# Designing a minibinder against a DeoR-family regulator

The target is a DeoR-family transcriptional regulator from Actinomycetes. Its binding site combines an arginine-rich helix end, a loop bearing large hydrophobic side chains, and nearby acidic residues.

Target sequence: MALGGHPEAYLRQRTGEAFEQKHAIARWAASVIRPGENILLDACSTVGALAHELRGIEKLSVTTPGINTMQELADSEGIEVDCLGGRLRSLSQSFVGPLAEAALERMSFDRVFLGADAVTAEDGICEADHAQTRLKELMARRGREVYVLADSSKLGLRPFHAWARLAWLWTLATDDGADPEQVRKFRDAGVEVEVAEVSIDS

The starting binder has 74 residues: GDERVERFKELLEKLEELEEKLPDLEFLLEPITGRDYPVSKEKIVERFKKMSDEKQEEQLEDIEEWIEEYEALL

Predicted complex (target, then binder):
Amino acid sequence: MALGGHPEAYLRQRTGEAFEQKHAIARWAASVIRPGENILLDACSTVGALAHELRGIEKLSVTTPGINTMQELADSEGIEVDCLGGRLRSLSQSFVGPLAEAALERMSFDRVFLGADAVTAEDGICEADHAQTRLKELMARRGREVYVLADSSKLGLRPFHAWARLAWLWTLATDDGADPEQVRKFRDAGVEVEVAEVSIDS
Amino acid sequence: GDERVERFKELLEKLEELEEKLPDLEFLLEPITGRDYPVSKEKIVERFKKMSDEKQEEQLEDIEEWIEEYEALL
């Protein structure tokens, strides 16, 4: 049951808070990437913040199903960008479906960075759309290192019914507003948890 | 503790042997790793060590059951 005021005003207020959290998470994620690596970037706003942080890196190969992620990197001379094509899902501005899936089967990555509408230790990434969760499952299967970038408001929620299961070899990167009980649940399941400090930017 | 970690390593060795005997079954570790290609056993063991005691025991029981099922195919 939804509580609160007008959706647009609420989102603008939440965007300000989520903006700082997303930046902190993105800066941490950028710090693990090495020049010369081959990485996969999902199509969400937090991974988009990571893409922004990567502009100017001297050498990187990036694959993405996301229009916004591709646009963020299009002018970066040091970054080679492959668009993971397929069927455009306009609500998420990302490609899904069997063509995208077939392409992933022939690729592997040093690091895969995923977003989530919600994430739990038990069931992985929750999304509204089964084609999105299917693609995220496949993306995760192709990464040597797998990261889910999710601000603390996304932990432990079950807003939808579609899930991408990730087994237990992955890392959750979240912000320092995370509920310690949620962090413990992820760690108890064997998931690595990184907690990014929001004030580090200055 | 250390006893569960040593048992886990033993079970991984058994799965590796089964992969050699059952070539039609590939990536027997995929339910653990979430990968459809080989992953370092050191990485897998390090993650197992971080699990709670209850989760470790659940994983050991699951793997032992998988091994029994696979051995029945020989």

All structures and changes in binding described here are computed, and none has been confirmed by measurement. Each candidate is built on and compared with the baseline, the best design so far.

## Helix 2 and the following loop

The first candidate carries I44V in binder helix 2, where the isoleucine rests against target W168. The prediction is a neutral change. Valine keeps the contact, which suggests that a slightly smaller hydrophobic side chain serves equally well. The starting design remains the baseline.

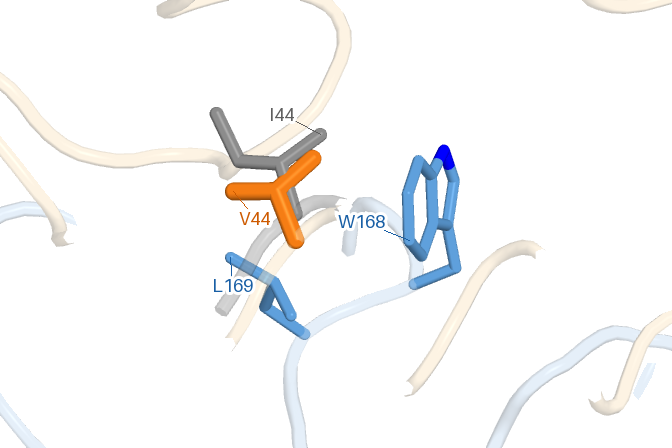
Binder I44V near target W168 and L169, with the old side chain gray, the new one orange and target residues blue. Throughout, dashed lines are the polar contacts of just the one model drawn; the description keeps to bonds found in a majority of the models.

I44T replaces the same isoleucine beside target W168. This variant's predicted affinity decreases, and it is dropped. No reliable bound structure emerges, but threonine is about the size of valine, so the likely problem is its polar hydroxyl in hydrophobic surroundings.

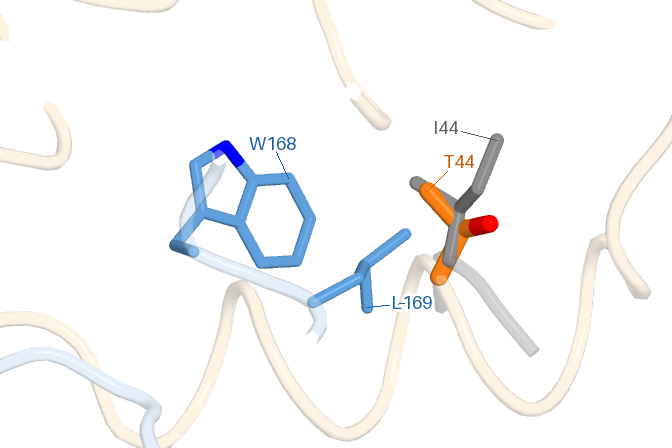
Binder I44T beside target W168 and L169.

Further along helix 2, K50R changes a lysine that forms a salt bridge with target E192. In silico, the substitution should not alter affinity. Arginine makes the same bridge, so either positive side chain appears adequate, and the baseline keeps lysine.

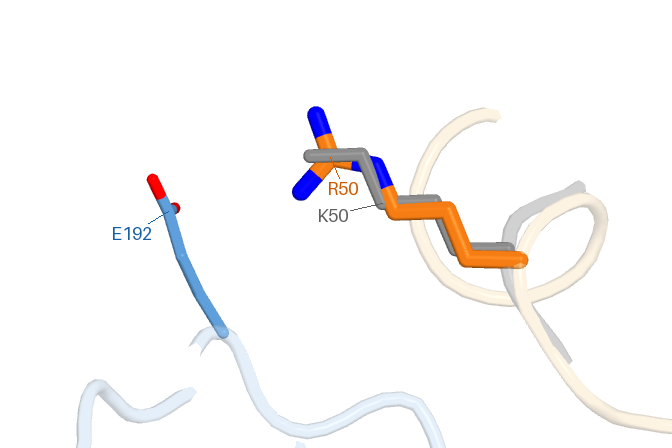
Binder K50R with target E192.

The next candidate pairs two loop substitutions, Y37D and M51W. The tyrosine hydrogen-bonds to the backbone of target G143 and R144, while the methionine lies against target W168 and A189. Carrying both, the binder is expected to attach less firmly, and neither is kept. The complex cannot be modelled with confidence. Tryptophan may be too bulky for the methionine's place, but the two effects cannot be separated.

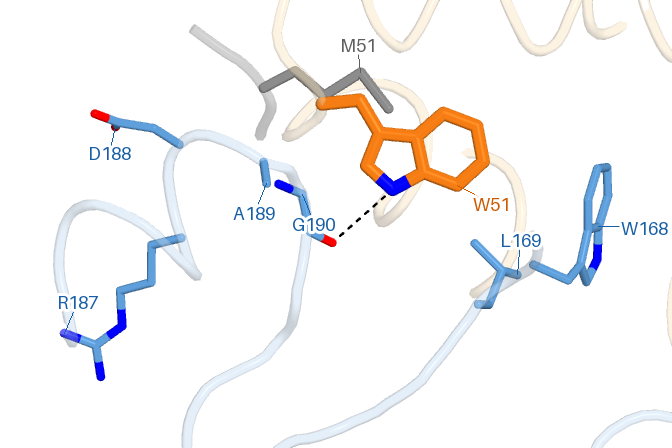
Binder M51W among target W168, L169 and R187 through G190.

## Helices 2 and 3 at the target's hydrophobic loop

Q59R alters a glutamine in binder helix 3 that only grazes target W168. The result is probably a much better binder, according to the prediction. Arginine now lies against W168, plausibly helped by the attraction between a positive group and an aromatic ring. Binder R47 also gains contact with target G190, while binder I44 loses its packing with W168, so some of the benefit may come from local rearrangement. Q59R enters the baseline.

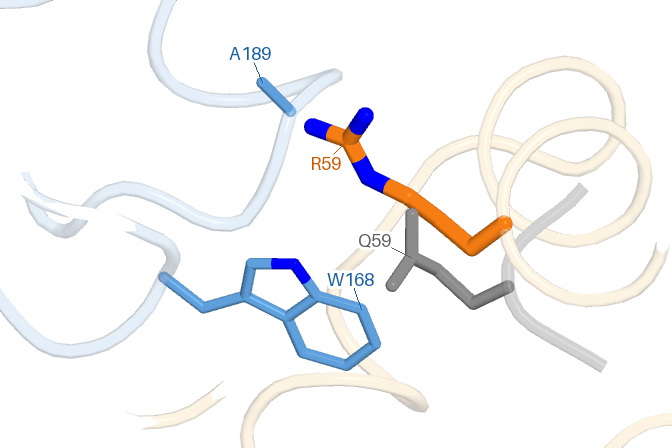
Binder Q59R with target W168 and A189.

In helix 2, K43R replaces a lysine that hydrogen-bonds to the backbone of target R144 and forms a salt bridge with target E145. The variant's computed affinity increases. Arginine preserves both interactions and also reaches target L169, so its longer side chain probably adds packing without sacrificing polar contacts. K43R is carried forward.

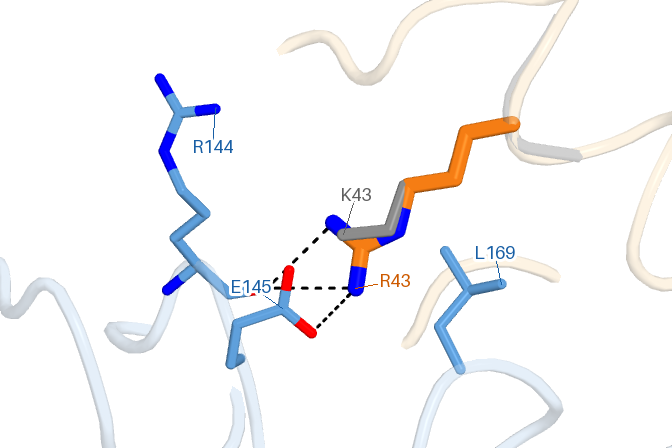
Binder K43R with target R144, E145 and L169.

R59K exchanges the helix 3 arginine that rests on target W168. In silico, this should leave affinity about where it is. Lysine also lies against the ring, consistent with a preference for a long, positively charged side chain here. The baseline retains arginine.

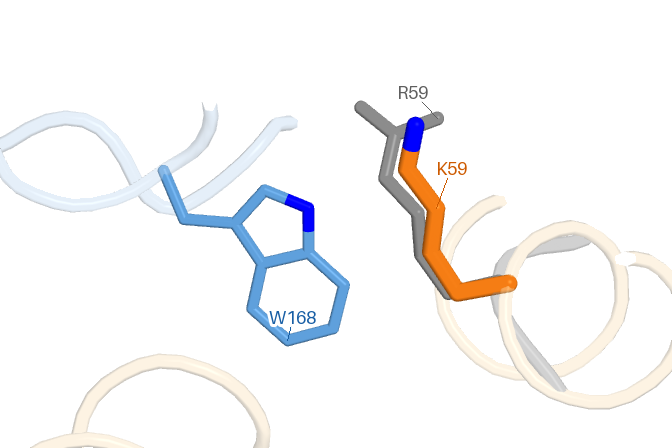
Binder R59K beside target W168.

## The binder's long loop and the target's basic patch

R35L falls in the loop preceding binder helix 2. The arginine touches target R141 and V146 and hydrogen-bonds to the target backbone at G143, R144 and L169. With leucine, the binder is predicted to attach far less firmly, so arginine stays. There is no dependable structure to inspect, but leucine's side chain cannot donate hydrogen bonds, which probably accounts for the loss.

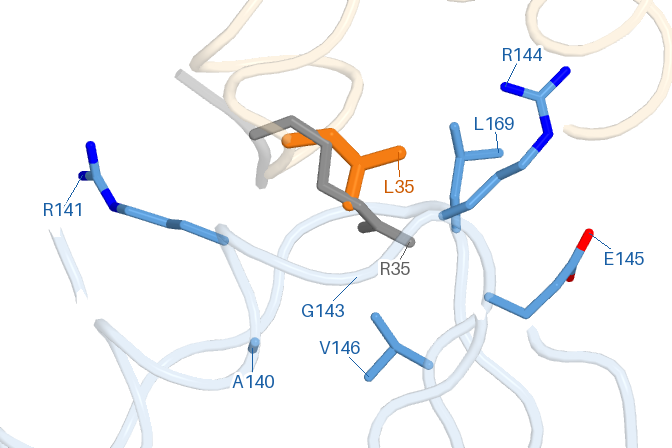
Binder R35L with nearby target residues, including R141, G143, R144, V146 and L169.

Another candidate combines Y37E in the loop with K55V in helix 3. In the baseline, the tyrosine contacts target R142 and hydrogen-bonds to the backbone of target G143, and the lysine lies against target D188. The pair is predicted to make a better binder.

Glutamate has no persistent target contact, valine meets target A189, and binder D36 gains packing and a backbone-to-backbone hydrogen bond with target R141. Binder R47 loses its packing against target E192. Added negative charge may suit the basic patch, or the loop may settle closer, and valine offers alanine a hydrophobic partner. Neither substitution can be credited alone, and both join the baseline.

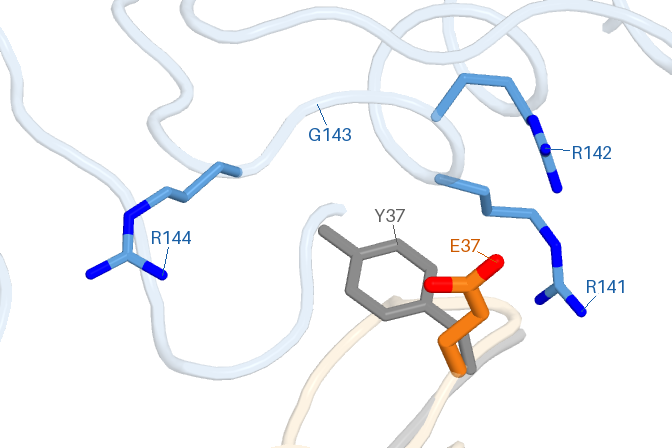
Binder Y37E near target R141 through R144.

D36S changes the adjacent loop aspartate, which has salt bridges to target R141 and R142 besides its packing and backbone bond with R141. The variant's modelled affinity is maintained. Serine keeps only the backbone bond, while binder R47 regains packing with target E192. The salt bridges may contribute little, or their loss may be offset. The baseline is unchanged.

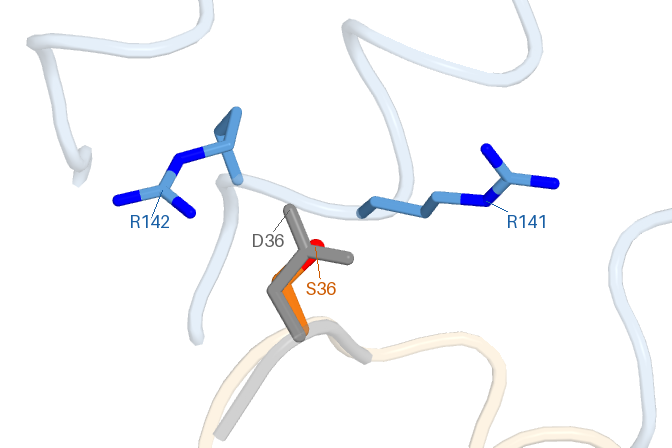
Binder D36S with target R141 and R142.

T33S and R35F arrive together in the same loop. The threonine rests on target L169, and the arginine touches target V146 while bonding to the target backbone at G143, R144 and L169. In silico, the pair should lower affinity sharply, and it is discarded.

Serine only brushes target A167 and L169. Phenylalanine lies against target S108, R142, G143 and R144 but supplies none of the hydrogen bonds. Binder D36, V39 and R47 also lose packing with target R141, L169 and W168, respectively. Given the R35L result, losing the arginine is the likely main cause, though T33S may contribute.

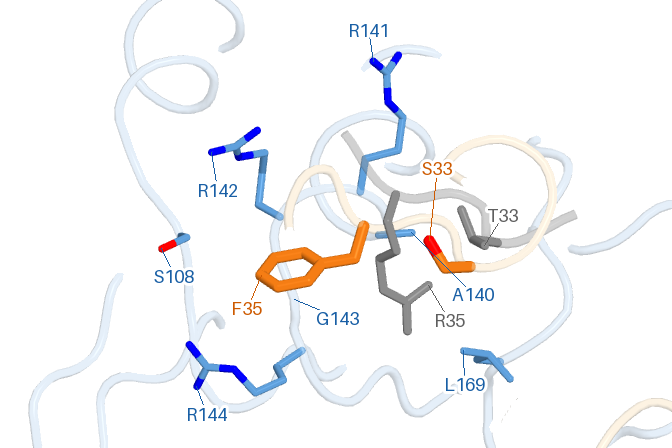
Binder R35F and T33S with target S108, A140 through R144, and L169.

D36S is next combined with K41I in helix 2. The aspartate pairs with target R141 and R142, whereas the lysine has no lasting contact with the target. Carrying both substitutions, the binder is expected to attach about as firmly as before. Serine holds the backbone bond to R141 and touches R142, and isoleucine finds no stable partner on the target. This again suggests that the aspartate's charge is dispensable. Neither substitution is adopted.

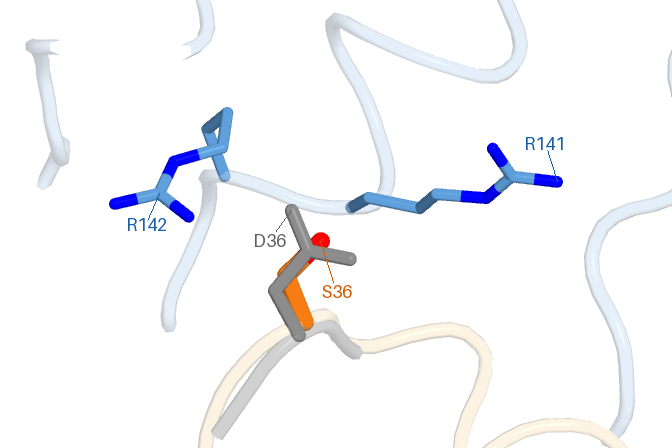
Binder D36S beside target R141 and R142.

## Around target W168 and L169

I63V shortens a helix 3 isoleucine that contacts target W168. The prediction points to a neutral change. Valine no longer reaches the target consistently, binder R43 loses contact with target L169, and binder R47 gains packing with target E192. These shifts may be minor or may cancel out. The baseline keeps isoleucine.

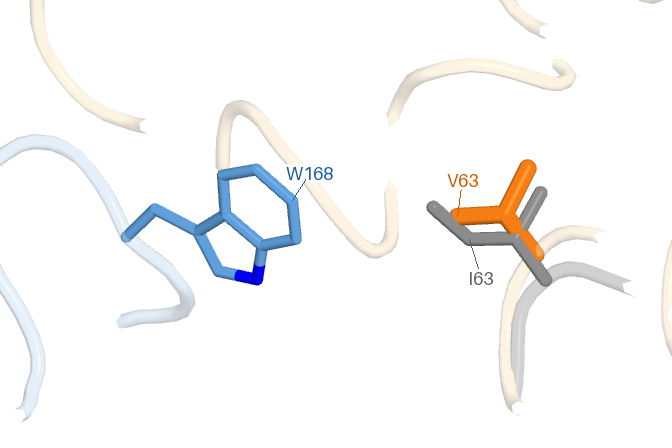
Binder I63V near target W168.

I44V returns on the current baseline, where the helix 2 isoleucine only skims target W168. The variant's predicted affinity holds steady. Valine makes fuller contact with the ring without evident benefit, so this contact seems to matter little. The substitution is not retained.

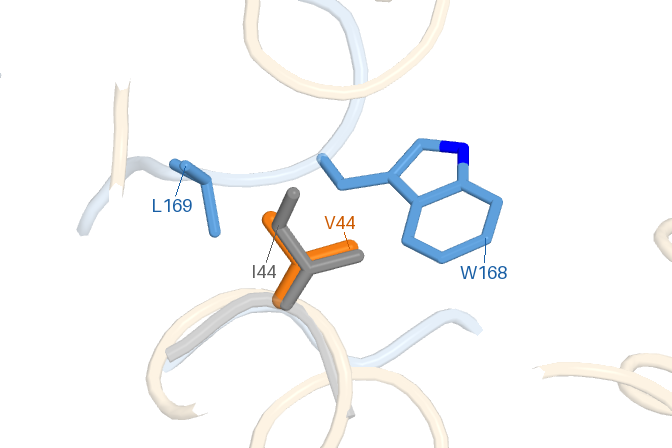
Binder I44V with target W168 and L169.

F8V in helix 1 is paired with R35I in the loop. The phenylalanine lies against target W168, and the arginine contacts target V146 and bonds to the target backbone at G143, R144 and L169. In silico, the combination should lower affinity, so the baseline stands. Valine scarcely reaches W168, and the new isoleucine touches L169 without the hydrogen bonds, although binder I44 gains packing with W168. The loss fits the other replacements of binder R35, but the smaller side chain at position 8 may share responsibility.

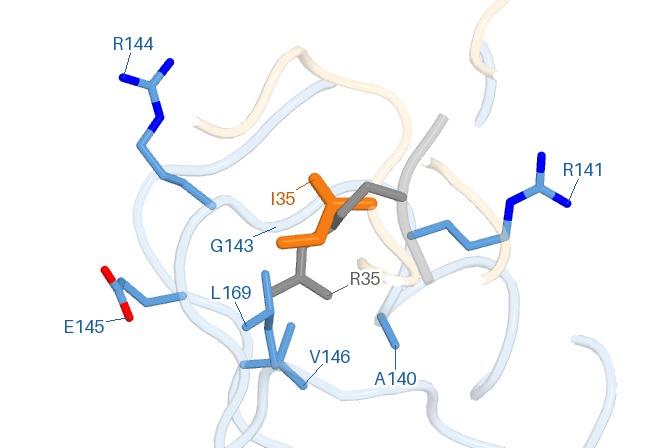
Binder R35I with nearby target residues, including G143, R144, V146 and L169.

## The whole interface

The best design carries Y37E, K43R, K55V and Q59R. It is predicted to bind far better than the starting design, and its interface is modelled with confidence.

Final sequence: GDERVERFKELLEKLEELEEKLPDLEFLLEPITGRDEPVSKERIVERFKKMSDEVQEERLEDIEEWIEEYEALL

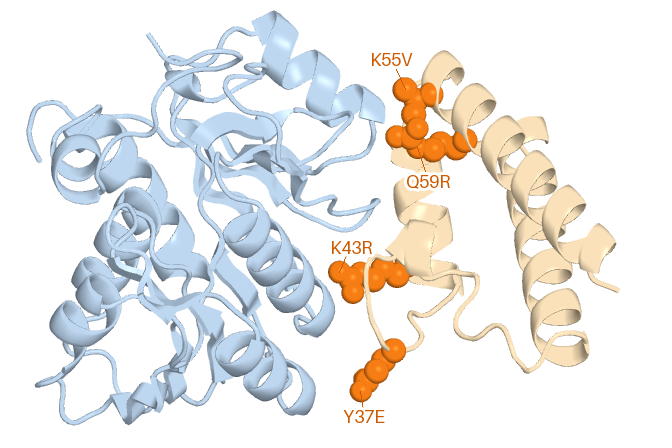
The final complex, with the target pale blue, the binder pale orange and side chains that differ from the start shown as orange spheres.

The predictions favor a binder that surrounds target W168 and L169 while hydrogen-bonding to the nearby backbone. Binder F8, I32, F48, M51 and I63 give W168 hydrophobic company, and binder T33 and V39 cover L169. Binder R47, which no candidate varies, touches both and bonds to the target backbone.

The clearest preferences in the binder are arginine at 35 for backbone hydrogen bonds, arginine or lysine at 59 against target W168, and arginine at 43 to span target E145 and L169. Glutamate at 37 and valine at 55 are favored as a pair. There is latitude for lysine or arginine at 50, aspartate or serine at 36, and isoleucine or valine at 44 and 63. The predictions argue against hydrophobic replacements at 35, polar threonine at 44, and the combination of Y37D with M51W.